Substitutions in a nanobody designed against an Mpv17-like protein

The target was an Mpv17-like protein from Heterotrichida, or possibly one domain of it, with the sequence: MVFSKCLNVYLKALEKYPVSTKMASGFAIVGSGDAFSQMLIEKKPKLDVKRLLNITVYGSLISGGLSHFWYKGLDVVFGPSMTLKSSLKKILVDQFVLTPPEIFCYMAWAHFGTGKTEPFFDKLKSDYFQVLIVNYQMWLPLQFINFFYVPERHRVLFQCFFMMIWATFLSYASHNELNLAITSN

The site was formed by several helices and a short loop. The binder was a nanobody (VHH) of 122 residues, which began as: QVQLVESGGGLVQPGGSLRLSCAASGFTPYRLAMGWYRQAPGKQRELVARFYRDGDTNYADSVKGRFTISGDNAKNTVYLQMNSLKPEDTAVYYCNASFLAEYDPFDVYDYWGQGTQVTVSS

Backbone model:
Amino acid sequence: MVFSKCLNVYLKALEKYPVSTKMASGFAIVGSGDAFSQMLIEKKPKLDVKRLLNITVYGSLISGGLSHFWYKGLDVVFGPSMTLKSSLKKILVDQFVLTPPEIFCYMAWAHFGTGKTEPFFDKLKSDYFQVLIVNYQMWLPLQFINFFYVPERHRVLFQCFFMMIWATFLSYASHNELNLAITSN
Amino acid sequence: QVQLVESGGGLVQPGGSLRLSCAASGFTPYRLAMGWYRQAPGKQRELVARFYRDGDTNYADSVKGRFTISGDNAKNTVYLQMNSLKPEDTAVYYCNASFLAEYDPFDVYDYWGQGTQVTVSS
């Protein structure tokens, strides 16, 4: 009941004010991901508020705001995400054209926004391709599951849940050294 | 592909009634809202009535009390009962439906019907 009312309010906001609503969603999802990374994964004794604010600004402006216009551009070229064919084309372009620069931008934003002293390109050499590989390992199977096994009414919740997991990972990867097994090969 | 199928327009005398219907068909993902807009010759298209999934309705001031929108969420169908029609209600009435994207749950797409002529004339 309460959850349904909140979802309805969110969806009305998305229809009426799409850019502002997506910026708020980016704020919430990306900020929560950083908070989860700090508290649950890194187990910091105290929340680093400067880091949280830096990442939350990225979530609002880039992940929510700028990405809205990117996806509207994809709609013009490939049509709305209402058919499997259109959606697959947009996913391929998104994953091979947008995602590499977006991960780069996120990592740069995280690095320079926290006043790191290490050269940024050393971080890229170490971790960028690991993050990119994890992106494909996570999202390709999840989109298959979403397309074929998740009823359409639950796809919002499915996507939001895994977007928060991804945001947590990306924040961890951008603020810490990765030593994932997939890169030791 | 979502398709909107409209029916019910026509010619009616002042004070008469018409009932418009619109059904969304084809692959129909999560519907957020359906409703009616109208466009008189030489004027901008304006909202007439909108029916939301949660049951909320919204009406233009010029039609409140005369028009009633209702719908069936399970069938993605909306009905507009137009009573006490006036010559100024003469316009092309367009069905509109807003759907959440199937494969991007944060995008909303609007679909429009072909339009149906409503003429109120003695």

Every structure and outcome described here was computed, and none was measured in an experiment. Residues are numbered sequentially along each chain, not by an antibody scheme. Each mutant was made from, and compared with, the best design so far, termed the template.

The first mutant, with glutamate in place of Asp107 and lysine in place of Tyr109 in CDR3, was predicted to bind far less avidly than the template. Glu107 kept the salt bridge to target Lys22 and also reached His68 and Tyr71. Tyr109 had lain along the target's Pro80–Met82 loop, hydrogen bonding to Asp75 and the Ser81 backbone. Lysine paired with Asp75 but lost Pro80 and Ser81, and its charge sat near target Lys90. This may have been the costlier change, although the two were not separated.

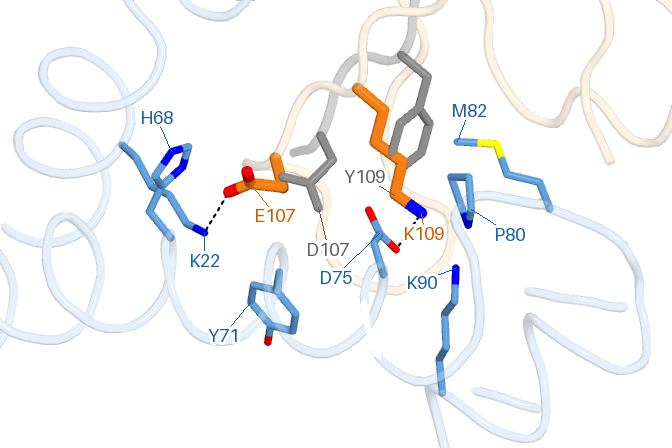
Lysine in place of Tyr109 and glutamate in place of Asp107, with old side chains gray, new ones orange and target residues, including Lys22, Asp75 and Lys90, blue. Only one of the repeated predictions is pictured each time, with dashes for its possible hydrogen bonds; the description keeps to bonds found in a majority of the models.

If phenylalanine stood in place of Tyr103 in CDR3, the binder was expected to bind about equally well. The ring still rested against target Met82, Thr83, Leu84, Ser87 and Phe147, and the backbone hydrogen bond with Ser81 remained. The hydroxyl therefore appeared dispensable, but the template kept its tyrosine.

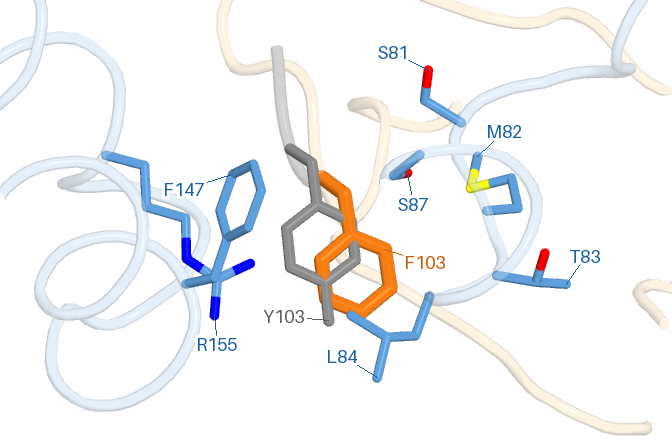
Phenylalanine in place of Tyr103, with target Met82, Leu84, Ser87 and Phe147.

The modeled complex suggested that isoleucine in place of Tyr109 loosened binding. Isoleucine still touched target Pro80 and Met82, but the hydrogen bonds to Asp75 and Ser81 were gone. Hydrophobic contact alone seemed insufficient, even with a new salt bridge from binder Asp107 to target Lys72.

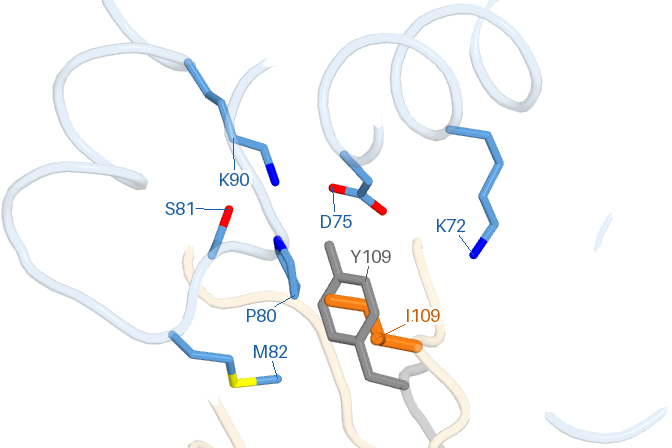
Isoleucine in place of Tyr109, with target Asp75, Pro80, Ser81 and Met82.

Assuming the binder acquired tryptophan in place of Tyr52 in CDR2 and lysine in place of Val108 in CDR3, the complex was predicted to be far less stable. Tyr52 had rested on target Lys12, and Val108 on target Leu14 and Glu15. The mutant could not be placed reliably, so crowding by the larger ring and a charge beside Leu14 remained only possible causes.

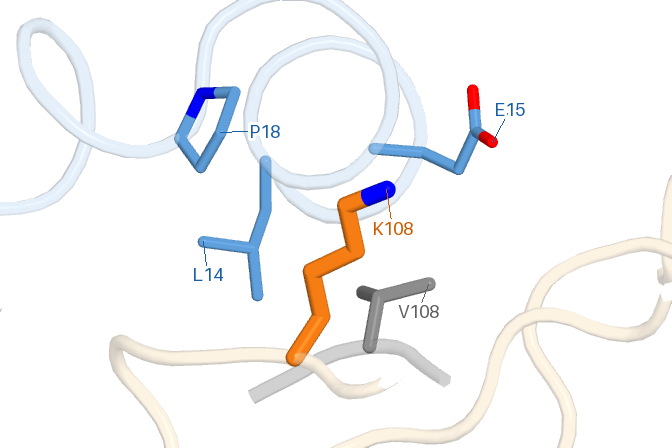
Lysine in place of Val108, with target Leu14, Glu15 and Pro18.

The binder with asparagine in place of Leu32 in CDR1 and tyrosine in place of Phe106 in CDR3 was expected to bind less avidly than the template. Position 32 kept its contact with target Leu11 but lost Glu15. The binder shifted, and the ring at 106 left target Tyr10, Gln159, Cys160 and Met163 for Ser25 and Ile29. Both substitutions added polarity to nonpolar side chains, and either might have unsettled the packing.

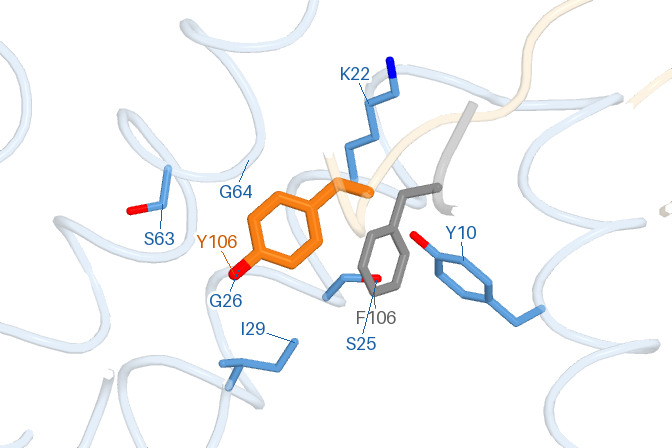
Tyrosine in place of Phe106, with target Tyr10, Ser25 and Ile29.

If proline was put in place of Leu32 and serine in place of Phe106, predicted binding was far worse. No dependable arrangement emerged from which to read contacts. Proline may have strained the backbone facing target Leu11 and Glu15, while serine lacked the ring that had met target Tyr10 and Met163.

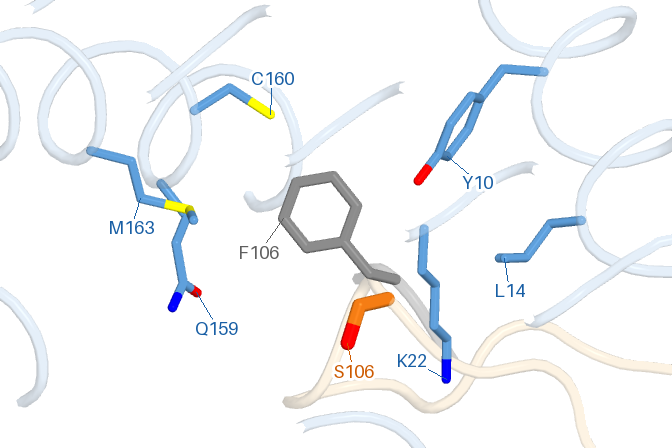
Serine in place of Phe106, with target Tyr10, Gln159, Cys160 and Met163.

Modeling suggested that glycine in place of Asp56 in CDR2, with methionine in place of Leu100 in CDR3, loosened binding. Glycine gave up a salt bridge to target Lys12, and position 100 moved from target Leu11 to Val156. The binder shifted, and its Asp54 also lost Lys12. A weaker hold on that helix was a plausible cause, attributable to either substitution.

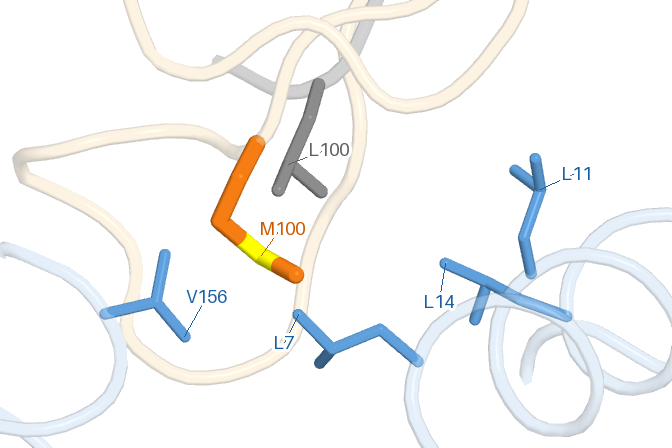
Methionine in place of Leu100, with target Leu7, Leu11, Leu14 and Val156.

With threonine in place of Tyr109, the complex was expected to be less stable. Of the tyrosine's contacts, only that with target Pro80 survived. Threonine offered a hydroxyl, but apparently on too short a side chain to reach target Asp75.

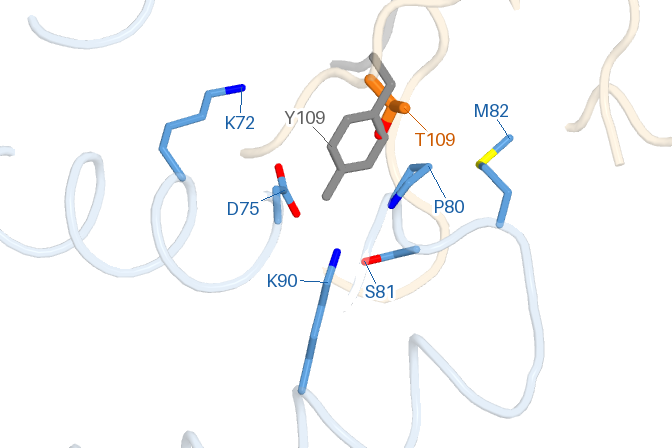
Threonine in place of Tyr109, with target Asp75, Pro80, Ser81 and Met82.

The mutant with isoleucine in place of Phe99 and tyrosine in place of Leu100, both in CDR3, was predicted to bind far less avidly than the template. Phe99 had only grazed target Met82, whereas Leu100 had sat against target Leu11. Tyrosine may have been too bulky there, but the mutant's position was too uncertain to confirm this or to apportion the loss.

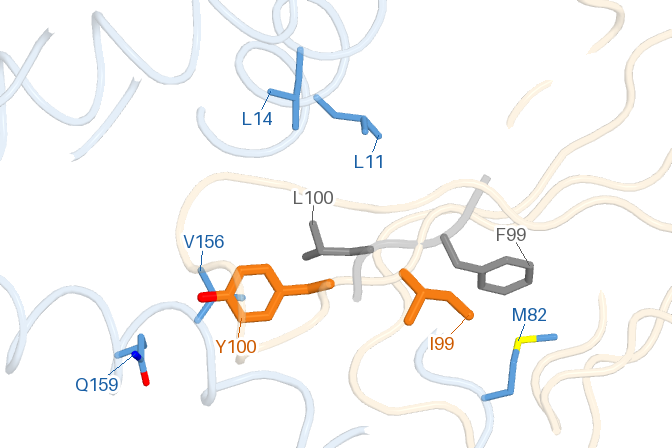
Tyrosine in place of Leu100 and isoleucine in place of Phe99, with target Leu11, Leu14 and Met82.

If aspartate alone was put in place of Val108, the binder was expected to bind far worse. It could not be positioned with confidence. Valine's former neighbors suggested why: a carboxylate would suit neither the nonpolar Leu14 nor the acidic Glu15 of the target. The earlier lysine mutant was also consistent with an intolerance of charge here.

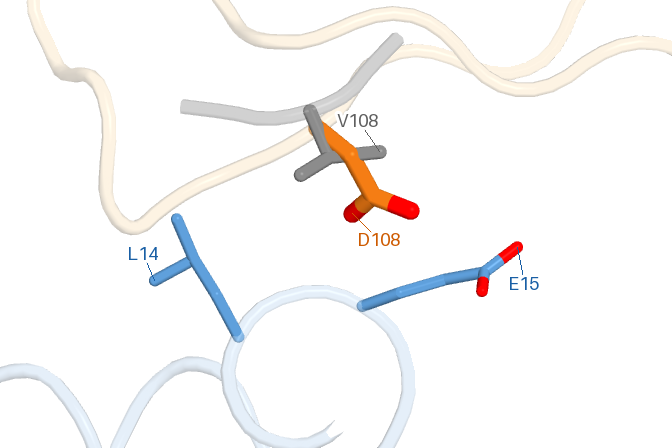
Aspartate in place of Val108, laid onto the template's pose, with target Leu14 and Glu15.

The modeled complex indicated that aspartate in place of Phe106, with glutamate in place of Tyr109, greatly loosened binding. Asp106 hydrogen bonded to target Tyr10 and Lys22, but the aromatic packing was lost. Glu109 bonded to target Ser81 and formed a salt bridge with Lys90, yet lay near the like charge of Asp75. The new polar contacts apparently could not offset these costs.

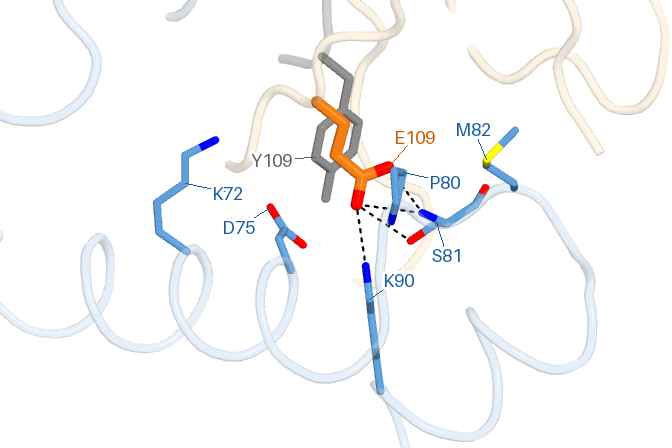
Glutamate in place of Tyr109, with target Asp75, Ser81 and Lys90.

Assuming the binder acquired tyrosine in place of both Asp104 and Asp110 in CDR3, the complex was predicted to be more stable. Asp104 had scarcely reached the target, whereas Tyr104 hydrogen bonded to target Tyr71, made a backbone hydrogen bond to Ser87, and settled among Ile91, Gln143, Phe147, Gln159 and Met163. Tyr110 replaced a like charge near target Glu15 with packing and a hydrogen bond to that residue's backbone. Both fuller packing and relief of repulsion could have contributed. This mutant became the template.

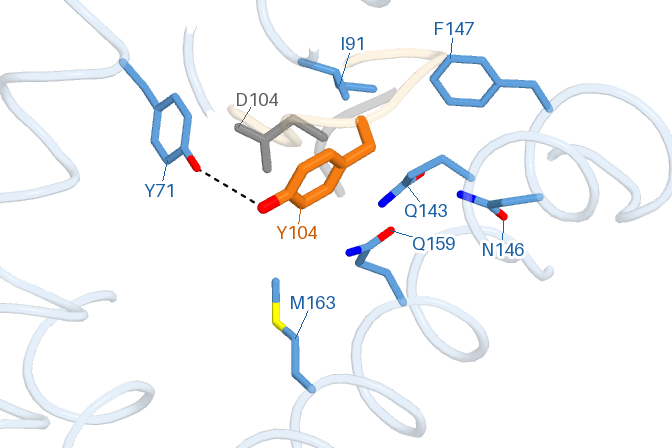
Tyrosine in place of Asp104, with target Tyr71, Ile91, Gln143, Phe147 and Gln159.

The binder with glutamine in place of Arg50 in CDR2 was expected to bind far less avidly than the new template. Arginine had formed a salt bridge with target Glu15, whereas the shorter, neutral glutamine found no lasting partner. The binder shifted and its Leu32 also lost Glu15, suggesting that the charge pair had helped to hold it in position.

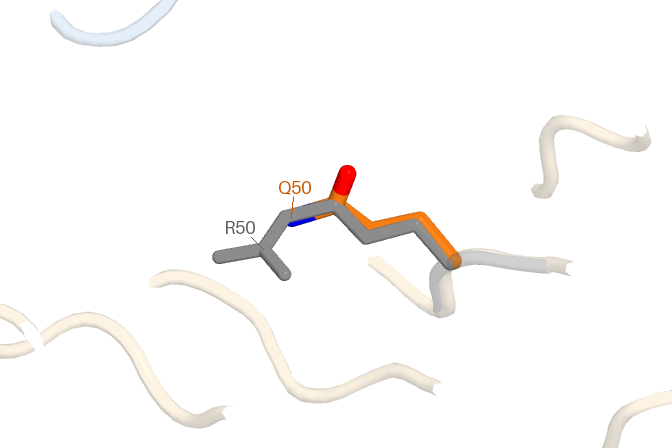
Glutamine in place of Arg50, with the template laid onto the mutant's pose and no target residue near enough to draw.

If proline was put in place of Tyr110, the binder was predicted to bind better. Proline made no persistent target contact, so the tyrosine's hold on target Glu15 was evidently dispensable. Elsewhere, binder Glu102 gained a salt bridge to target Arg155, while binder Leu32 and Val108 reached target Lys12 and Leu11, respectively. Contacts at position 110 did not explain the gain, though proline may have stiffened CDR3 in a favorable shape. The substitution was carried forward.

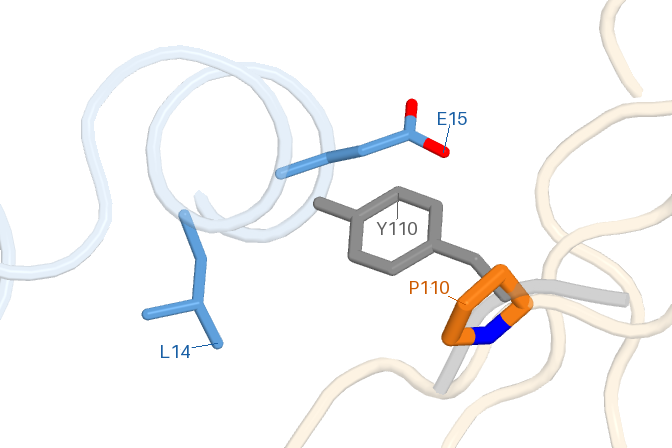
Proline in place of Tyr110, with target Leu14 and Glu15.

The modeled complex suggested that leucine in place of Phe99 loosened binding relative to this template. Leucine made fuller contact with target Met82 than phenylalanine had, but binder Glu102 and Tyr103 both lost that residue, and Tyr103 lost its backbone hydrogen bond with target Ser81. Phenylalanine may thus have served mainly to support the shape of CDR3, and it was retained.

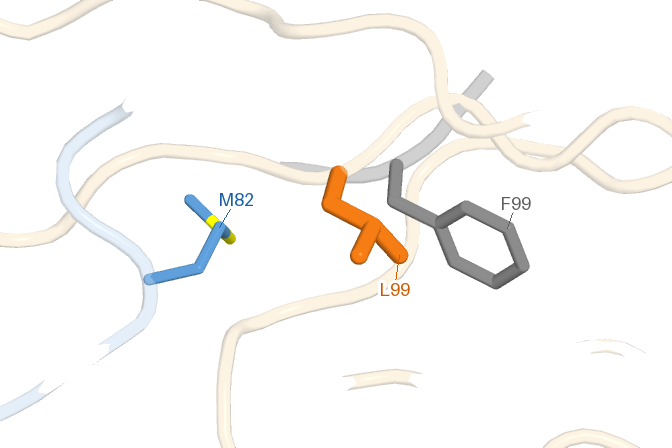
Leucine in place of Phe99, with target Met82.

The best design overall carried tyrosine in place of Asp104 and proline in place of Asp110. It was predicted to bind better than the starting design, with moderate confidence in the modeled interface. Its sequence was: QVQLVESGGGLVQPGGSLRLSCAASGFTPYRLAMGWYRQAPGKQRELVARFYRDGDTNYADSVKGRFTISGDNAKNTVYLQMNSLKPEDTAVYYCNASFLAEYYPFDVYPYWGQGTQVTVSS

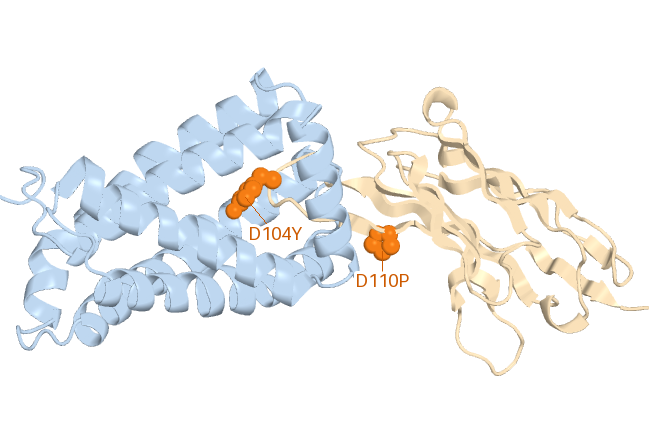
The final complex, with the target pale blue, the binder pale orange and the side chains of binder Tyr104 and Pro110 as orange spheres.

Taken together, the predictions favored an aromatic CDR3 against the target's Pro80–Thr83 loop and the nearby helices. Binder position 109 preferred tyrosine, which combined packing with a hydrogen bond to target Asp75, while position 103 accepted tyrosine or phenylalanine. Tyrosine at 104 supplied extensive contacts, though it was never tested alone, and proline was favored at 110. Phenylalanine outperformed leucine at 99 and was best kept at 106, where it finally lay against target Arg155, Val156 and Gln159.

On the target helix bearing Leu11 to Glu15, the predictions favored complementary charges around a nonpolar center. Binder Arg50 faced target Glu15, binder Asp54 and Asp56 faced target Lys12, and the binder's Leu32, Leu100 and Val108 supplied the packing. The evidence for positions 32, 56, 100 and 106 came only from paired substitutions, and that for 54 only from contacts. The changes to avoid were charge at 108, loss of the arginine at 50, short or charged side chains at 109 and, more tentatively, polar replacements for the hydrophobic residues at 32, 100 and 106.